# Mutations in a minibinder against an archaeal glutamine amidotransferase domain

The starting design was a 71-residue minibinder that rested its first and third helices against a glutamine amidotransferase domain-containing protein from Candidatus Bathyarchaeota archaeon. All structures here were predicted, and changes in binding were computed from them rather than measured.

Target sequence: MRVLLVSLCSDPLSELEFVRPVEQILRRQGINIFTKHYTKVNLEDVDSAEKAIICGSALRDDAFLDGKTFIWLERLDKPTLGIGSGCQLIIKILGCELFNKTRIGVFKVKLIKKNKLVDKKYFYAYFLTNRAAKITKPLETLAKVGAMECMVKHESREIYGCLFHPEVINSEIIINFALKPDRF

Starting design: NNDDADDEIEKLMEQIFELAQKIVDGGSSDESDKKKLKKLMQKFVELSKKSSEDGKFAAIILLRIYRQILQ

In silico complex, binder last:
Amino acid sequence: MRVLLVSLCSDPLSELEFVRPVEQILRRQGINIFTKHYTKVNLEDVDSAEKAIICGSALRDDAFLDGKTFIWLERLDKPTLGIGSGCQLIIKILGCELFNKTRIGVFKVKLIKKNKLVDKKYFYAYFLTNRAAKITKPLETLAKVGAMECMVKHESREIYGCLFHPEVINSEIIINFALKPDRF
Amino acid sequence: NNDDADDEIEKLMEQIFELAQKIVDGGSSDESDKKKLKKLMQKFVELSKKSSEDGKFAAIILLRIYRQILQ
């Protein structure tokens, strides 16, 4: 299995915080990975990978939102997980509205829809975000903190997003995404 | 004892989360709040010397937040 990791970081040093931990989680599982910056990903990269993970970025690093349309992301034909800023990107591309909302720290998340990534009704997650979203079709909400919809899935594709950062204290989400088979 | 230090660390984490949120919401010019954050992190360092596993958990989280706020 070969997994594409996409970096959204404007500063390469930020990858030590937002990309390296995801790489380490997957390597410990024996998963073959390759990492590309979002400005350098092409369709051949996507075609050669079985799954993709779009990693997050620093709190104030939102350059990826002002960039050109991601041609490779428009071809969401592979299982994909967006983390933090990566989740925001998926939400925006799929037509949901992003709005300003700061959430920083560790919060108790409630699972509201069963899925292959999380089997706990409640879990703590690390948030580092200044944006949230109004989730509408084709996305559905898997988990919430209060009114904040923080975990999402495409209704018919294996496309997931977490506005929190599972690479910090919820590594099982990343492992389950990578290793569990697709489910209807 | 370890339980007392762990309880203080949990309260300190909540204070730091709230202050970090205030700094982000209030914008980048609030130097008094950043100075207060530095003082809270110094207190955390002292408390973490008495703690065991909760100190390590808190360090993973708080150092990430601190770095993001002071950028």

On helix 1, binder residues F17, A20, Q21, V24 and D25 followed the target's strand region from T102 to V106. On helix 3, binder residues I61, R64 and I65 gathered around target Y126, while F57 met target I169. Binder R67 formed a salt bridge with target E17, and Q68 reached the target's A58–R60 loop.

Each design was made from the best one so far, called the parent, and compared with it. All mutations were in the binder.

## Q68D

Q68 hydrogen-bonded to target E17, R60 and the L59 backbone, and lay against A58 and L128. With aspartate there, the design was expected to be a much weaker binder. It could not be placed reliably on the target. Aspartate is shorter and lacks glutamine's hydrogen-bond donor, and its charge probably sat badly beside target E17.

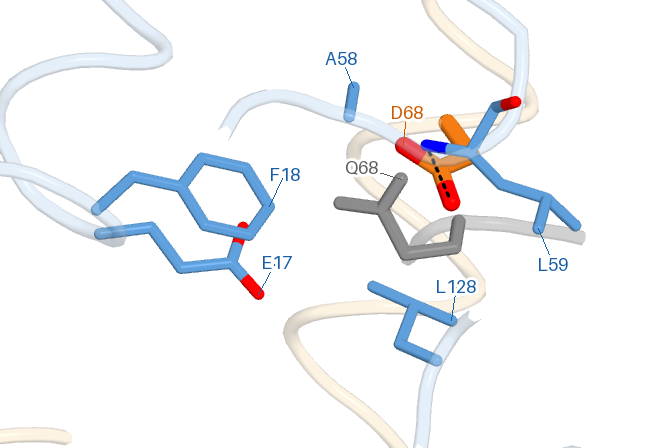
Q68D near target E17, A58, L59 and L128, with the old side chain gray, the new one orange and target residues blue. Dashes in these pictures mark polar contacts in a single prediction; the discussion ignores those that don't recur across predictions.

## R64P

R64, within helix 3, leaned on target Y126 and V168. Changing it to proline was expected to hurt binding. P64 only grazed target E17, Y126 and L128. Binder I61 gained a backbone hydrogen bond to target Y126 but left V106, and binder I65 lost Y126. Proline probably distorted the helix as well as removing a long contacting side chain.

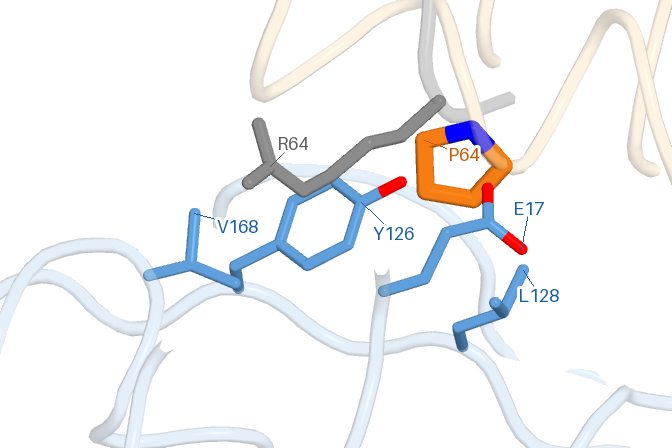
R64P with target E17, Y126, L128 and V168.

## I65V+Q71L

I65 sat against target I104 and Y126, whereas the terminal Q71 just brushed target A58. Together, the mutations were expected to hurt badly. No dependable binding arrangement emerged. Valine may have left a gap in a hydrophobic contact, but neither mutation was tried alone, so the cause stayed open.

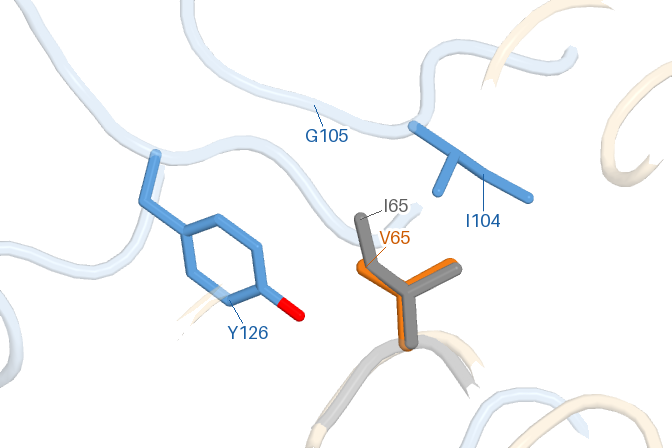
I65V with target I104, G105 and Y126.

## I61L

I61 made hydrophobic contact with target V106 and Y126. The leucine design was expected to be a far weaker binder than the parent. Its position on the target was uncertain. Because leucine has the same size as isoleucine but branches farther from the backbone, the result suggested that shape mattered here.

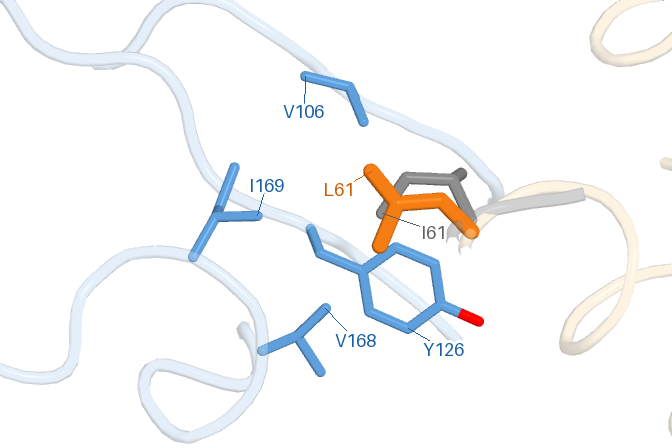
I61L among target V106, Y126, V168 and I169.

## Q21E

Q21, on helix 1, touched target T102. Glutamate in its place was expected to help, and this design became the parent. E21 lay along target T102, R103 and I104 and hydrogen-bonded to the I104 backbone. Elsewhere, binder R64 gained a salt bridge to target E17 and a hydrogen bond to its backbone, while binder I65 lost target Y126. The carboxylate probably suited both the strand's backbone NH and the nearby positive charge of target R103.

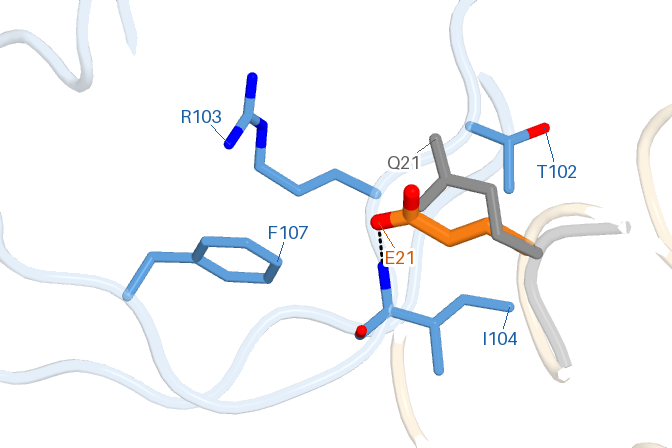
Q21E beside target T102, R103, I104 and F107.

## D25E

D25 formed a hydrogen bond with target T102. Lengthening it to glutamate was expected to give a weaker binder. E25 still touched T102, but the hydrogen bond was gone. The extra methylene probably carried the carboxylate past the position that suited the threonine.

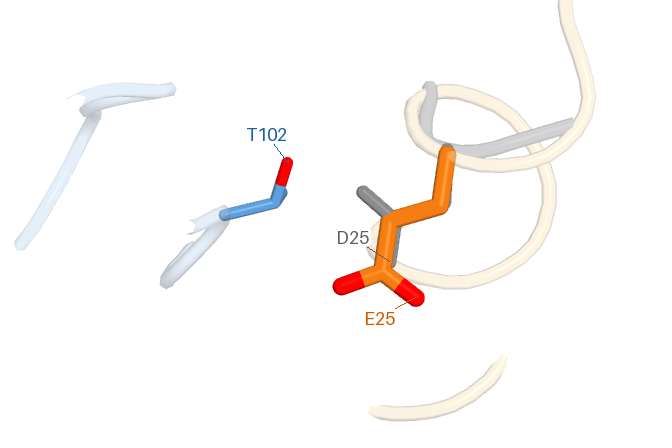
D25E next to target T102.

## D25Q

The same aspartate, hydrogen-bonded to target T102 in the parent, was changed to glutamine. This mutation was expected to hurt severely. Like glutamate, Q25 rested on T102 without a hydrogen bond. The contacts did not explain the larger penalty, though losing the negative charge may have added to the cost of the extra length.

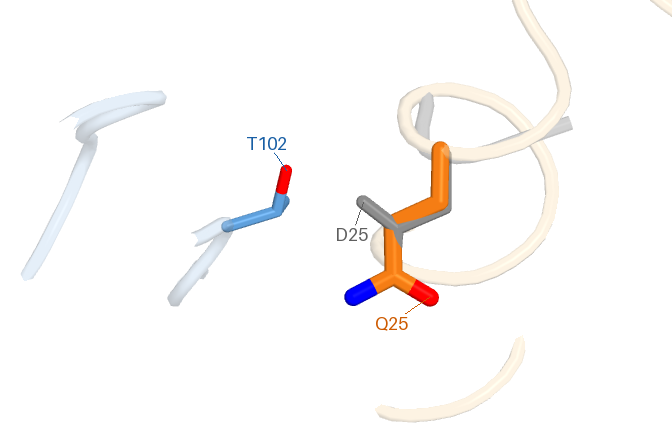
D25Q next to target T102.

## D25A+R64K

D25 supplied the hydrogen bond to target T102, while R64 bonded to target E17 and touched Y126 and V168. The double mutant was expected to be a weaker binder. A25 scarcely reached T102, and K64 kept Y126 and V168 but lost E17. Either loss of polar contact could have been responsible.

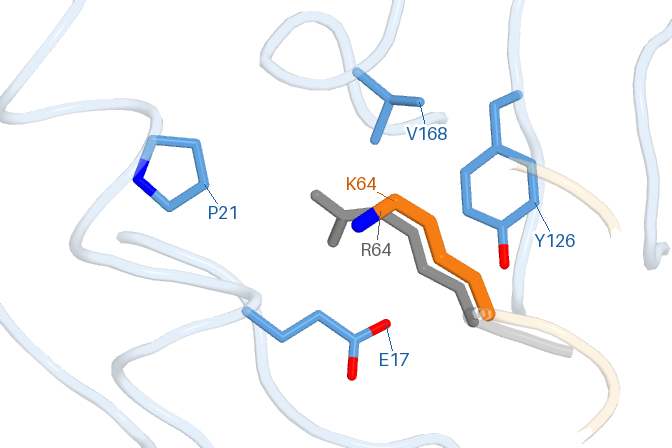
R64K with target E17, Y126 and V168.

## E21D+Q68N

E21 ran along target T102–I104 and bonded to the I104 backbone. Q68 bonded to target E17 and the L59 backbone, and also touched A58 and L128. Shortening both was expected to hurt greatly. The prediction gave no trustworthy placement. Both functional groups were retained, so lost reach was the likely problem, at either position or both.

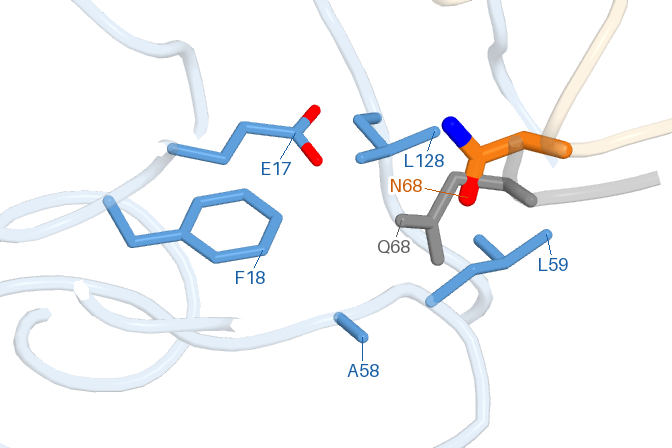
Q68N with target E17, A58, L59 and L128.

## Q68D

In the parent carrying Q21E, Q68 still linked target E17 to the L59 backbone. Aspartate in this background was expected to make a much weaker binder. Once more, the complex could not be modelled with confidence. The gain on helix 1 apparently could not offset a short, acidic side chain near target E17.

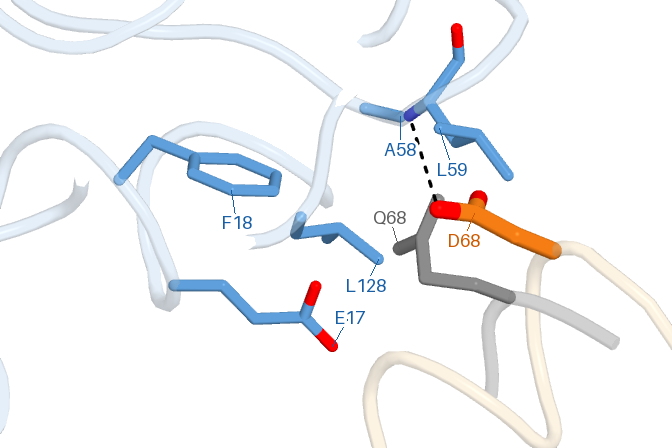
Q68D with target E17, F18, A58, L59 and L128.

## R64T

R64 held target E17 through a salt bridge and a hydrogen bond to its backbone, and lay against Y126 and V168. Threonine was expected to hurt by a wide margin. T64 hydrogen-bonded to E17 and touched target L128, but left Y126 and V168. Binder F17 and I61 also lost target V106, and binder V24 lost target I104. Losses on both helices suggested that the short, β-branched residue had shifted how the binder sat.

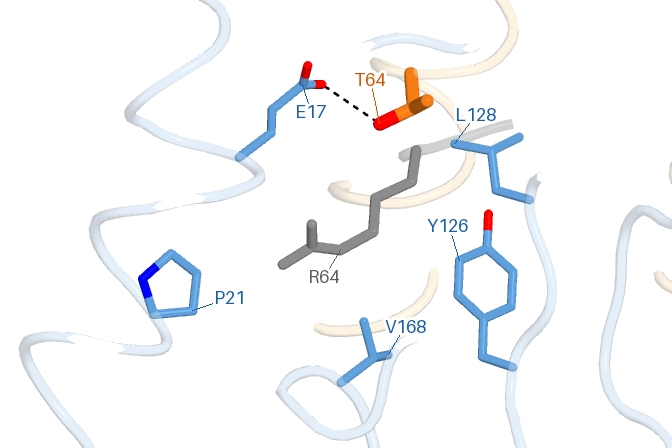
R64T with target E17, Y126, L128 and V168.

## F57A+R64Q

F57 rested on target I169, and R64 spanned target E17, Y126 and V168. The design with both mutations was expected to be a stronger binder and became the parent, retaining Q21E. A57 only skimmed target V168 and I169. Q64 gave up E17 and V168 but stayed against Y126 and hydrogen-bonded to it. Binder I60 and I61 gained target V168, while I61 lost V106. Removing the bulky ring may have let helix 3 settle toward V168, or the new hydrogen bond may have mattered more; no design separated the two.

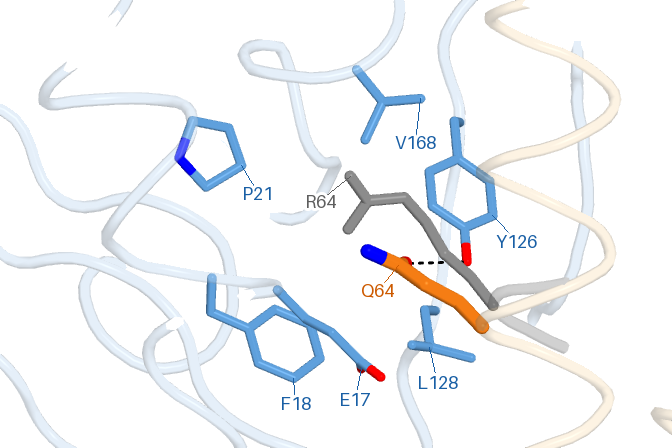
R64Q with target E17, Y126, L128 and V168.

## I61L

In the new parent, I61 sat against target Y126 and V168. Swapping it for leucine was expected to hurt heavily. L61 made only glancing contact with either residue, and binder I60 lost V168. Together with the earlier leucine design, this suggested that isoleucine's branching fitted the surface around target Y126.

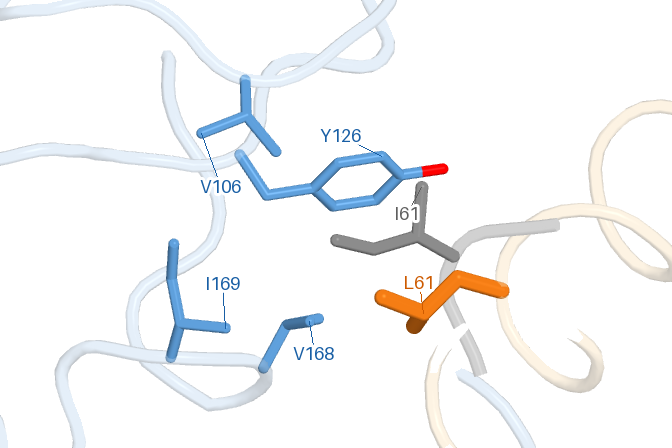
I61L with target V106, Y126, V168 and I169.

## F17H

F17 laid its ring over target I104, G105 and V106. With histidine, the design was expected to be a far weaker binder. No reliable bound structure was obtained. Glycine's lack of a side chain can leave a flat place for a phenyl ring, and the smaller, more polar imidazole probably covered this hydrophobic patch poorly.

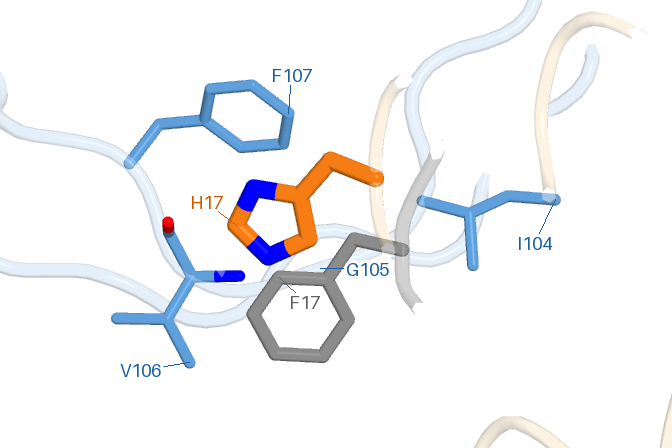
F17H beside target I104, G105, V106 and F107.

## A20G

The methyl group of A20 touched target I104. Removing it was expected to hurt a great deal. The binder's placement became uncertain, so no new contacts could be read. Glycine may have both opened a gap at the interface and loosened helix 1.

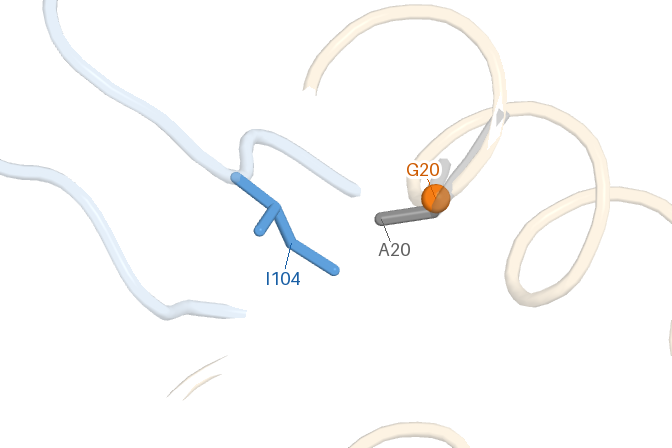
A20G next to target I104.

## S28Y

S28, in the loop after helix 1, had no consistent contact with the target. Tyrosine there was expected to help, and the mutation was kept. Y28 lay against target R60, although binder V24 lost target I104. The ring probably extended the interface at its edge, since aromatic faces pair well with arginine.

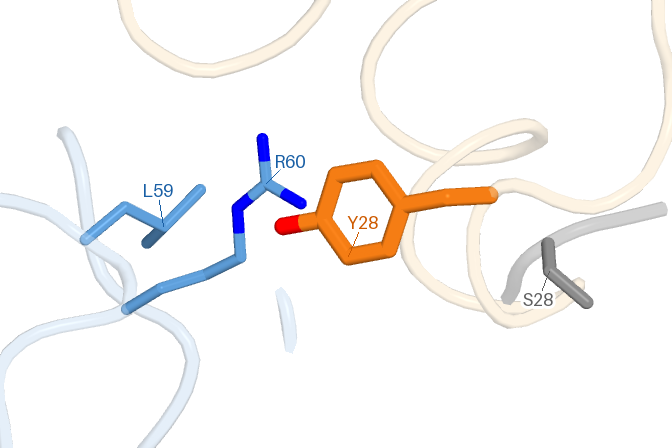
S28Y near target L59 and R60.

## The final design: Q21E+S28Y+F57A+R64Q

The best design overall was expected to be a much stronger binder than the starting one, and its interface was predicted with confidence.

Final sequence: NNDDADDEIEKLMEQIFELAEKIVDGGYSDESDKKKLKKLMQKFVELSKKSSEDGKAAAIILLQIYRQILQ

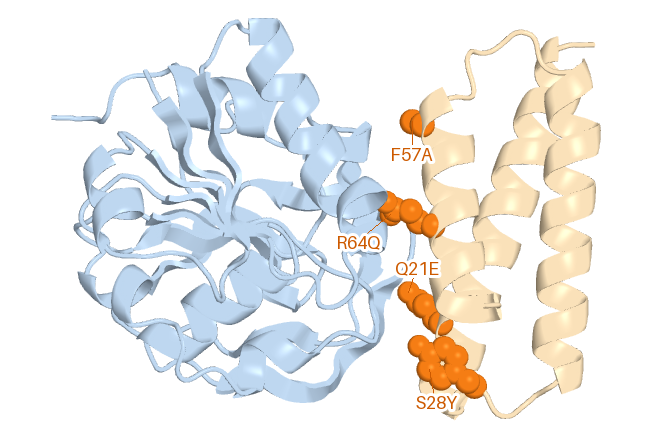
The whole final complex, with the target pale blue, the binder pale orange and the side chains that differ from the start as orange spheres.

## What this target wants from a binder

Along the target's T102–V106 stretch, the predictions favored a hydrophobic aromatic ring at binder position 17 and alanine's methyl at 20, with V24 also touching target T102. They also favored acids of particular lengths: glutamate at 21 to reach the target's I104 backbone, and aspartate at 25 to hydrogen-bond to T102.

Around target Y126 and V168, they favored isoleucine at binder position 61, supported by I60, and the pairing of a small residue at 57 with glutamine at 64. Binder I65 stayed on target I104, and R67, which was never varied, kept its salt bridge to target E17. At the target's A58–R60 loop, the preferred binder residues were glutamine at 68 and tyrosine at 28.

The predictions disfavored aspartate at binder position 68, histidine at 17, glycine at 20, and proline or threonine at 64. Even conservative swaps such as I61L and D25E were expected to hurt, suggesting that a binder for this surface has to match side-chain length and branching as well as chemical class.